# Changing a nanobody against 2-amino-thiazoline-4-carboxylic acid hydrolase

The target, a bacterial 2-amino-thiazoline-4-carboxylic acid hydrolase: MDSTDVKNIPLFDEIKIQTKVILPILNALRAELGKEKADTLICNALRPHVRDVYHQIGERKSGTPHEKWEQVWDEVRPRIGENVERDFIKNDSNGREYNVKRCRFAEYFKELNEPELGTILMCDFDYYIAEIGDPIVELTRTQTIMEGADHCDFCYRFNKG

The starting nanobody, numbered sequentially along its chain: EVQLVESGGGLVQAGGSLRLSCAASGSVSSFDFSRWYRQAPGKQRELVASITDDGKTSYVDSVKGRFTISRDNAENTLYLQMNSLKPEDTAVYYCWDRFKGLRLEPYWGQGTQVTVSS

Structure prediction before any mutation:
């Protein structure tokens, strides 16, 4: 079994394939249980799975939590490619701040009218990756393009542990 | 609206123990990721300990071996057991909890004072 999902499959392609399978199932659940209950079930099923995918990447890295966090991003970032456009504000030993002004993942899920599913499958992994850097790496993000904002506001604080 | 209420702070002699609790009130889903922070007078707020949804814990070096973070997911209550307390542990302690609804949403507590006398 391959140890990761980084065998040159662009993350956007992977997410689209997953969504095409998930949506018919989710819609069948919505028809049977109602939207609120169905969406809750799908979220509860998917969240621990997505967290585990990224935590397993981190478990294969070495060093301090900060070093693991950087190595996980070194593995994940190429799979995102140019689908996310970032404007850096600050990048030093105390923190890293940037805004995402364009996110093709968000465009995709908004076109499907499924931004909540997009948050579960995509945006939340920023939190899961930050958890790998705990207790050194703290992420604050208060808004996302997926949820209707004009940018995602990433603010990382690097603690001295 | 969710509110986090810390309890269990107080005055204790060096070498003593305290157990902090953080209870969520309001309409909440279950815990997702939780932390304790502390802030001593005139200092920046610092991370103390964290616990993931699946129970993995992390601690800053200054408290390792003395503090234990734990969580009761059924009661939506976060704990910090503090043993072998030192005057340097004197601070206001804050809980920070992220809950898993359809959206991951973090909240801060209002803080509880811990004072360790020498």
């Amino acid at each position: 079994m391959d140890s990761t999902d980084v065998k040159n499959i662009p993350l956007f392609d992977e997410i689209k394939i997953q969504t095409k399978v998930i949506l018919p199932i989710l819609n069948a659940l919505r028809a049977e249980l109602g939207k609120e209950k169905a969406d809750t079930l799908i979220c509860n099923a998917l969240r621990p799975h997505v967290r585990d995918v990224y935590h397993q990447i981190g478990e294969r890295k070495s060093g301090t939590p900060h070093e693991k966090w950087e190595q996980v991003w070194d593995e994940v970032r190429p799979r995102i490619g140019e689908n996310v456009e970032r404007d850096f504000i600050k990048n030093d030993s105390n923190g890293r701040e940037y805004n995402v002004k364009r996110c093709r993942f968000a465009e995709y899920f908004k076109e499907l009218n499924e931004p909540e599913l997009g948050t579960i499958l995509m945006c939340d992994f920023d939190y899961y990756i930050a958890e790998i850097g705990d207790p050194i790496v703290e992420l604050t993000r208060t808004q996302t393009i997926m949820e209707g904002a004009d940018h995602c506001d990433f603010c990382y604080r690097f603690n001295k542990g | 609206e969710v509110q986090l209420v810390e309890s269990g702070g107080g005055l204790v002699q060096a070498g003593g123990s305290l157990r902090l609790s953080c209870a969520a009130s309001g309409s909440v889903s279950s815990f997702d990721f939780s932390r304790w922070y502390r802030q001593a007078p005139g200092k920046q707020r610092e991370l103390v300990a964290s616990i993931t949804d699946d129970g993995k814990t992390s601690y800053v070096d200054s408290v390792k071996g003395r503090f234990t973070i734990s969580r009761d997911n059924a009661e939506n209550t976060l704990y910090l057991q503090m043993n072998s307390l030192k005057p340097e542990d004197t601070a206001v302690y804050y809980c920070w909890d992220r809950f898993k609804g359809l959206r991951l949403e973090p909240y801060w507590g209002q803080g509880t004072q811990v004072t360790v006398s020498s």

All structures and binding effects here come from computation, not measurement.

## CDR1 and CDR2 near the target's Arg51

The nanobody's Asp32, in CDR1, forms a salt bridge with the target's Arg51 and lies near its like-charged Glu131. Is glutamate in place of Asp32 a good or bad idea for binding?

A bad one by prediction: binding drops sharply, and no reliable pose emerges. The charge is unchanged, so the longer side chain may fit poorly between those oppositely charged neighbours.

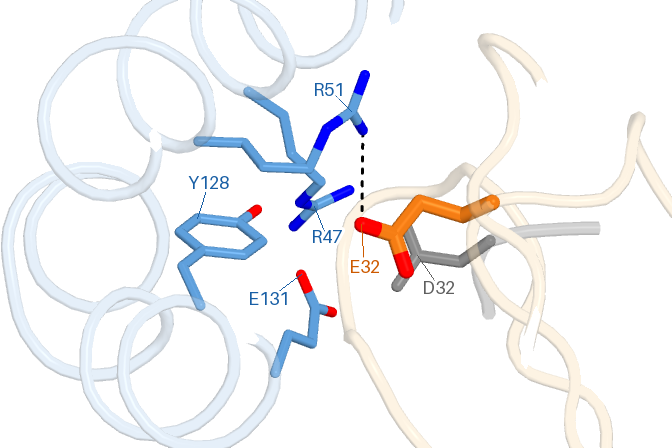
Glutamate in place of Asp32 near the target's Arg51 and Glu131, with the old side chain gray, the new one orange and target residues blue. Each close-up shows one of several predicted models, with close polar atoms joined by dashes; a bond that most other predictions lack is treated as absent in the text.

Asp53, in CDR2, has no lasting contact with the target. What is the predicted effect of glutamate in its place?

Improvement. Glu53 just grazes the target's Arg51, and its extra reach probably brings the negative charge closer. This variant becomes the baseline.

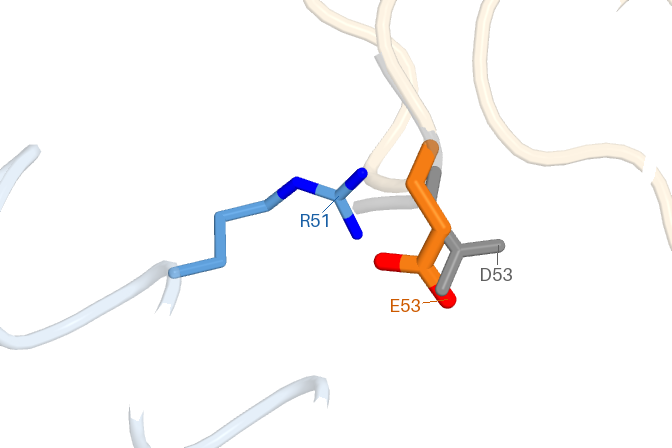
Glutamate in place of Asp53, beside the target's Arg51.

## CDR3 at the target's Tyr127 and Glu131

The nanobody's Arg98 rests against the target's Tyr127 and pairs with Glu131, despite the nearby positive charge of Arg51. What is the expected effect of tyrosine in place of Arg98?

It is expected to diminish binding greatly, and the model finds no convincing pose. Tyrosine cannot form the salt bridge, which probably matters more than relief from the repulsion.

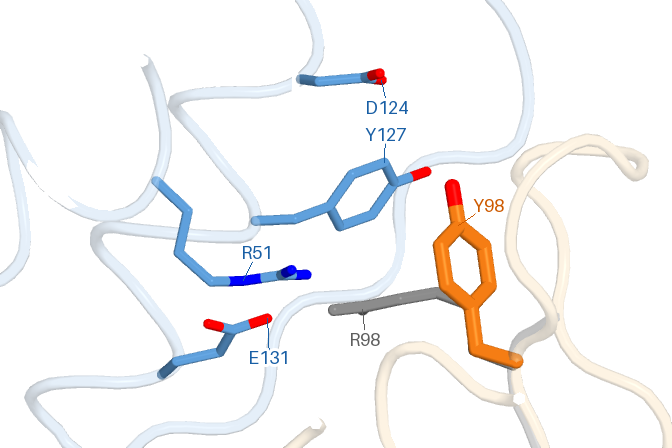
Tyrosine in place of Arg98, overlaid on the earlier pose near the target's Arg51, Tyr127 and Glu131.

## CDR1 and CDR2 along the target's Arg51, His55 and Asp134

In CDR2, Ser50 hydrogen-bonds to the target's Asp134, and Ser58 lies against Asp134 and Pro135. What happens with threonine in place of both, plus valine in place of Asp32, the partner of the target's Arg51?

Predicted binding gets much weaker, with no dependable pose. Valine cannot pair with Arg51, and branched threonines might crowd the target's loop, but this trial cannot separate the causes.

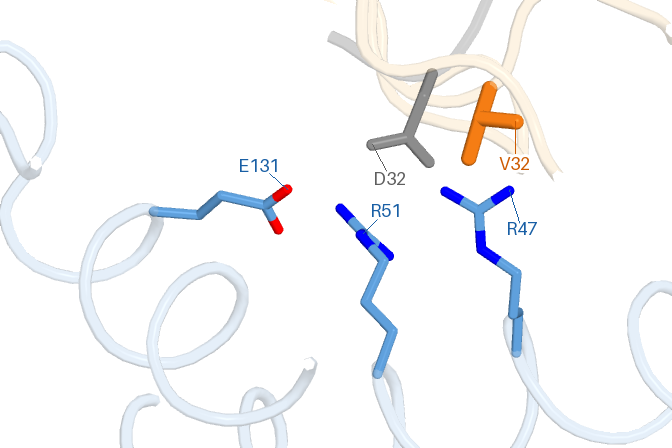
Valine in place of Asp32, near the target's Arg47, Arg51 and Glu131.

The baseline's Glu53 only brushes the target's Arg51. If threonine in place of Glu53 were the only difference, would binding remain the same?

No, it is predicted to fall steeply. Thr53 also brushes Arg51, so contacts alone do not explain this. The lost negative charge is a plausible cause.

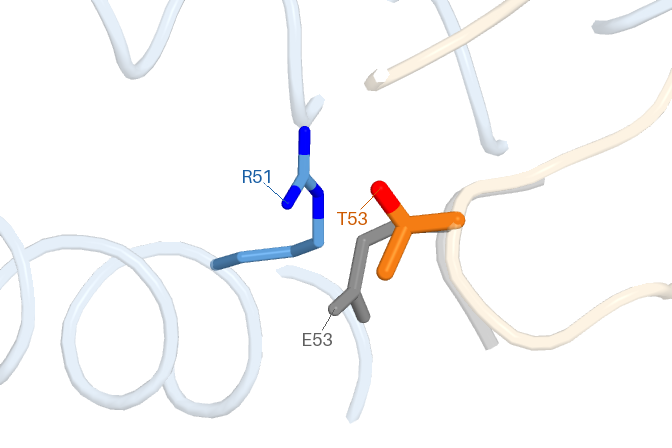
Threonine in place of Glu53, beside the target's Arg51.

Thr52, in CDR2, makes no consistent contact with the target. True or false: arginine in place of Thr52 would outperform the baseline.

True, according to the prediction. Arg52 hydrogen-bonds to the target's His55, and the neighbouring Glu53 now settles against Arg51. The long side chain seems to span a gap that threonine cannot. This is the new baseline.

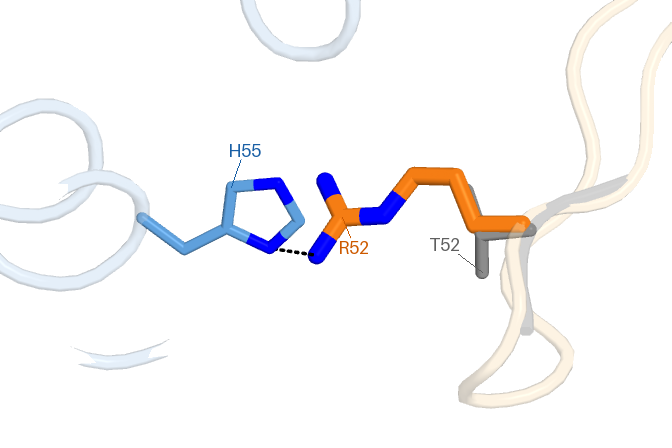
Arginine in place of Thr52, with the target's His55.

With Arg52 bonded to the target's His55, is asparagine in its place a good or bad idea?

A bad idea in the model, where affinity falls a long way. Asn52 keeps no steady contact. It can form hydrogen bonds but, like threonine, is probably too short to reach His55.

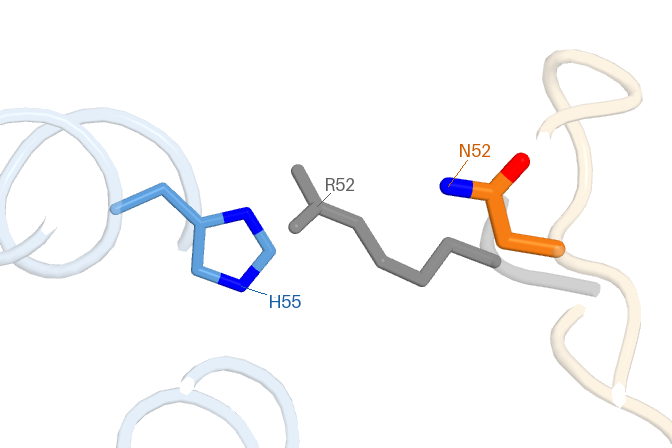
Asparagine in place of Arg52, with the target's His55.

The nanobody's Glu53 now lies against the target's Arg51 and forms a salt bridge with it. What verdict describes the predicted effect of aspartate in place of Glu53?

Negligible. Asp53 makes only glancing contact with Arg51, yet the variant roughly ties. With Arg52 present, keeping the charge may matter more than reach. The baseline retains Glu53.

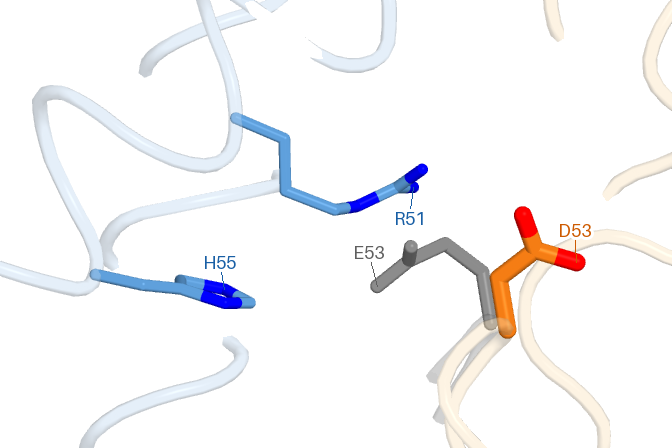
Aspartate in place of Glu53, near the target's Arg51 and His55.

## CDR2 together with CDR3

Glu53 pairs with the target's Arg51, while Ser58 hydrogen-bonds to Asp134 and touches Pro135. In CDR3, Leu104 nestles among the target's Arg47, Asp124, Tyr127 and Tyr128. What should be expected from lysine in place of Glu53, valine in place of Ser58 and threonine in place of Leu104?

Binding is expected to diminish severely, and no credible pose remains. Lysine could repel Arg51, valine lacks serine's hydroxyl, and threonine offers less hydrophobic surface than leucine. Any of these could contribute.

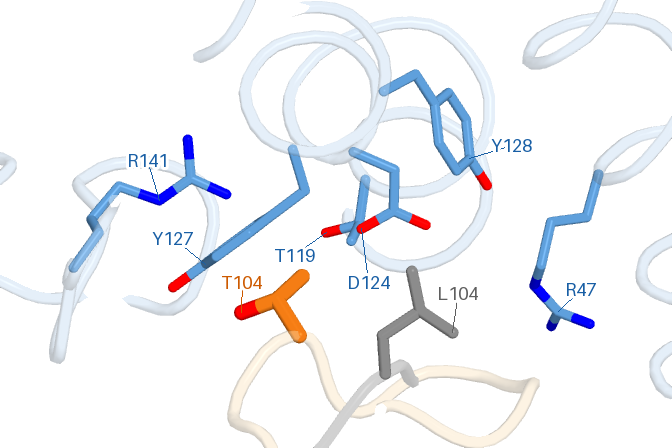
Threonine in place of Leu104, among the target's Arg47, Asp124, Tyr127 and Tyr128.

## CDR1 away from the target

The nanobody's Ser29 has no regular partner on the target. What happens if valine takes its place?

Nothing much: predicted binding is roughly unchanged. Val29 also finds no partner, so its hydrophobic surface presumably has nothing to cover. Ser29 stays.

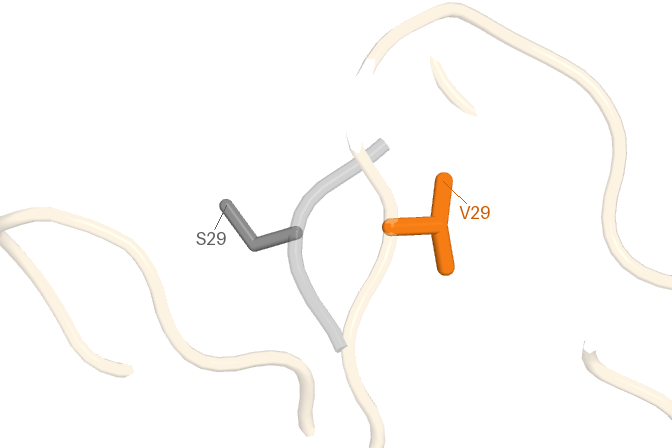
Valine in place of Ser29, with no target residue close enough to draw.

## The contacts with the target's Glu131 and Asp134

The nanobody's Ser50 hydrogen-bonds to the target's Asp134. With lysine in place of Ser50 as the only change, would binding stay the same?

No, computed binding decreases greatly, and the pose becomes uncertain. Lysine's charge complements aspartate, but there is probably too little room for its long side chain.

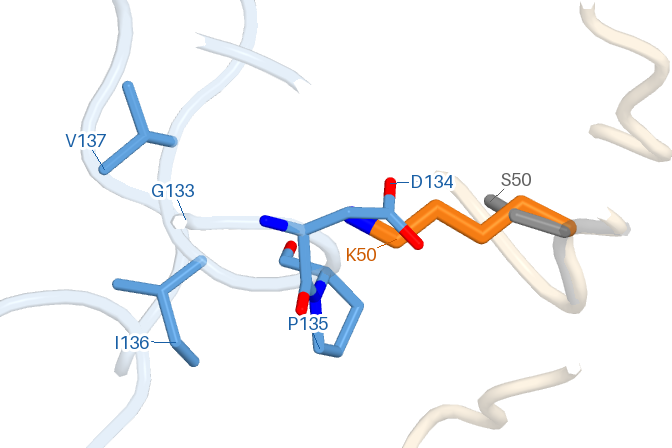
Lysine in place of Ser50, overlaid on the earlier pose beside the target's loop around Asp134 and Pro135.

In CDR3, Arg98 still touches the target's Tyr127 and pairs with Glu131, close to Arg51. True or false: leucine in place of Arg98 would beat the baseline.

False, it is predicted to fall far short. Leu98 keeps the Tyr127 contact, and the nanobody's Arg103 gains packing against the target's Glu147, but the Glu131 salt bridge is gone. Together with the tyrosine trial, this suggests that position 98 needs its charge.

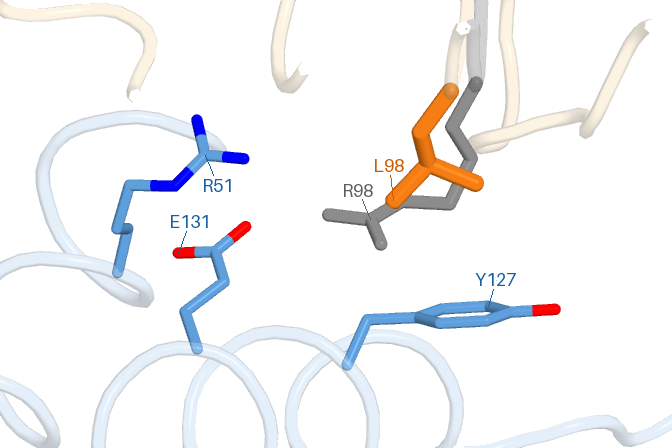
Leucine in place of Arg98, near the target's Arg51, Tyr127 and Glu131.

Phe33, in CDR1, lies against the target's Glu131 and Asp134. Glu53 pairs with Arg51, and Ser58 contacts Asp134 and Pro135. Is it a good or bad idea to combine leucine in place of Phe33, aspartate in place of Glu53 and glycine in place of Ser58?

A good idea, as predicted affinity rises. All three new residues touch the target only lightly, but contacts appear elsewhere. The nanobody's Leu47 meets the target's Glu138, Arg52 meets Glu131, and Asp61 forms a backbone-to-backbone hydrogen bond with Lys160. Smaller side chains may let the surfaces settle closer. Asp53 alone made little difference, and neither other change is isolated. All three enter the baseline.

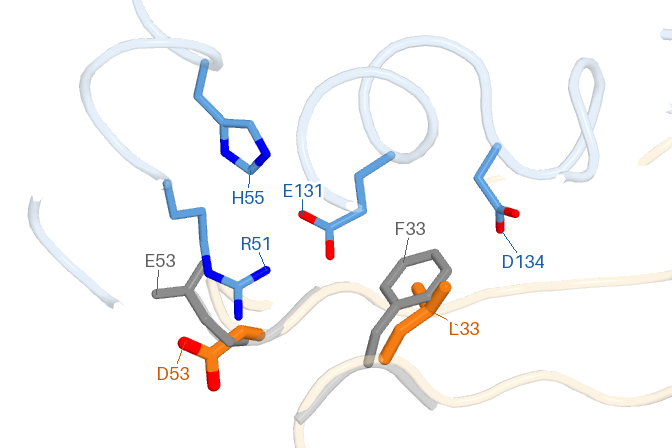
Aspartate in place of Glu53 and leucine in place of Phe33, near the target's Arg51, His55, Glu131 and Asp134.

Arg35, in CDR1, forms a salt bridge with the target's Asp134. What is the predicted consequence of leucine in its place?

Decline. The loss is large, and no trustworthy pose is found. Leucine probably leaves Asp134 covered but without a compensating charge.

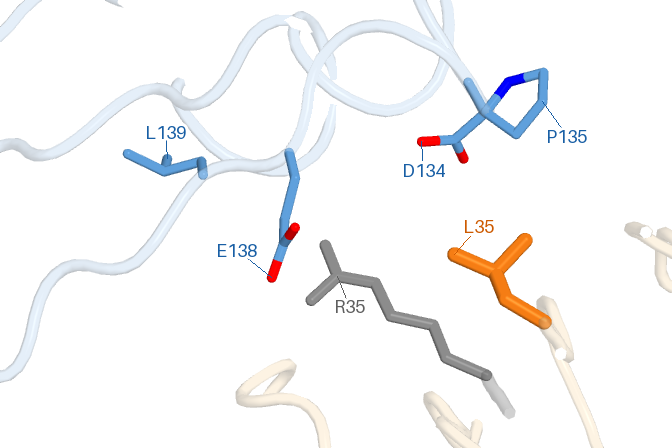
Leucine in place of Arg35, near the target's Asp134, Pro135 and Glu138.

## CDR3 beside the target's Arg47

The nanobody's Gly101 hydrogen-bonds through its backbone to the target's Arg47. Briefly, what is the expected effect of tyrosine in place of Gly101?

It is expected to diminish binding. Tyr101 keeps that bond and adds one to the target's Glu36, but the nanobody's Arg52 loses its contact with Glu131. The ring may strain the loop or shift the pose, outweighing the extra bond.

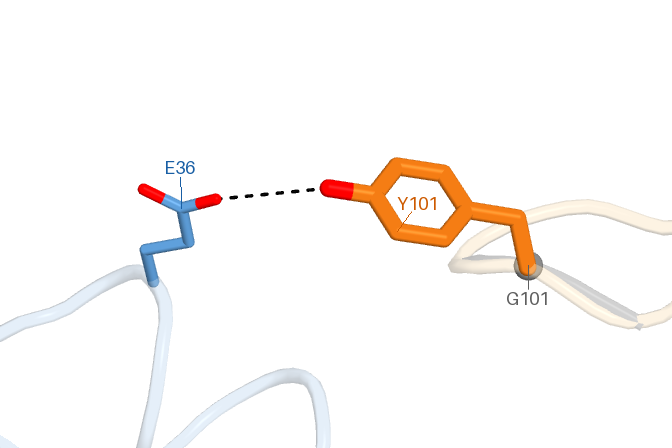
Tyrosine in place of Gly101, with the target's Glu36.

## What this target wants from a binder

The best design has leucine in place of Phe33, arginine in place of Thr52 and glycine in place of Ser58, with position 53 back at aspartate. It has a confidently modelled interface and is predicted to bind far better than the start.

Its sequence: EVQLVESGGGLVQAGGSLRLSCAASGSVSSFDLSRWYRQAPGKQRELVASIRDDGKTGYVDSVKGRFTISRDNAENTLYLQMNSLKPEDTAVYYCWDRFKGLRLEPYWGQGTQVTVSS

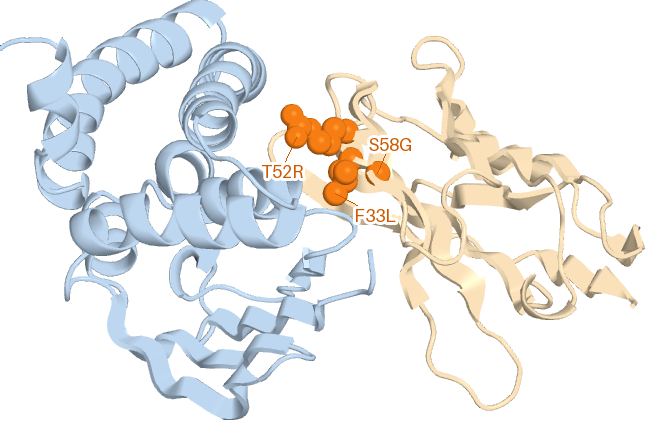
The final complex, with the target pale blue, the nanobody pale orange and side chains that differ from the start as orange spheres.

The predictions favor well-placed charges: the nanobody's Asp32 against the target's Arg51, Arg35 against Asp134, and Arg98 against Glu131. In CDR2 they favor a small serine at 50, a long arginine at 52 to reach the target's His55, and an acidic residue at 53. Smaller residues at 33 and 58 are supported only in combination, and glycine is preferred to tyrosine at 101.

Other modelled contacts were never tested individually. The nanobody's Leu104 sits against the target's Tyr127 and Tyr128, its Lys56 and Arg103 pair with Glu59 and Glu147, and framework residues Tyr37, Arg45, Leu47 and Asp61 add further support.

The predictions argue against neutralizing the arginines at 35 and 98, lengthening Asp32, shortening Arg52, or putting a large side chain at 50, even one with a complementary charge.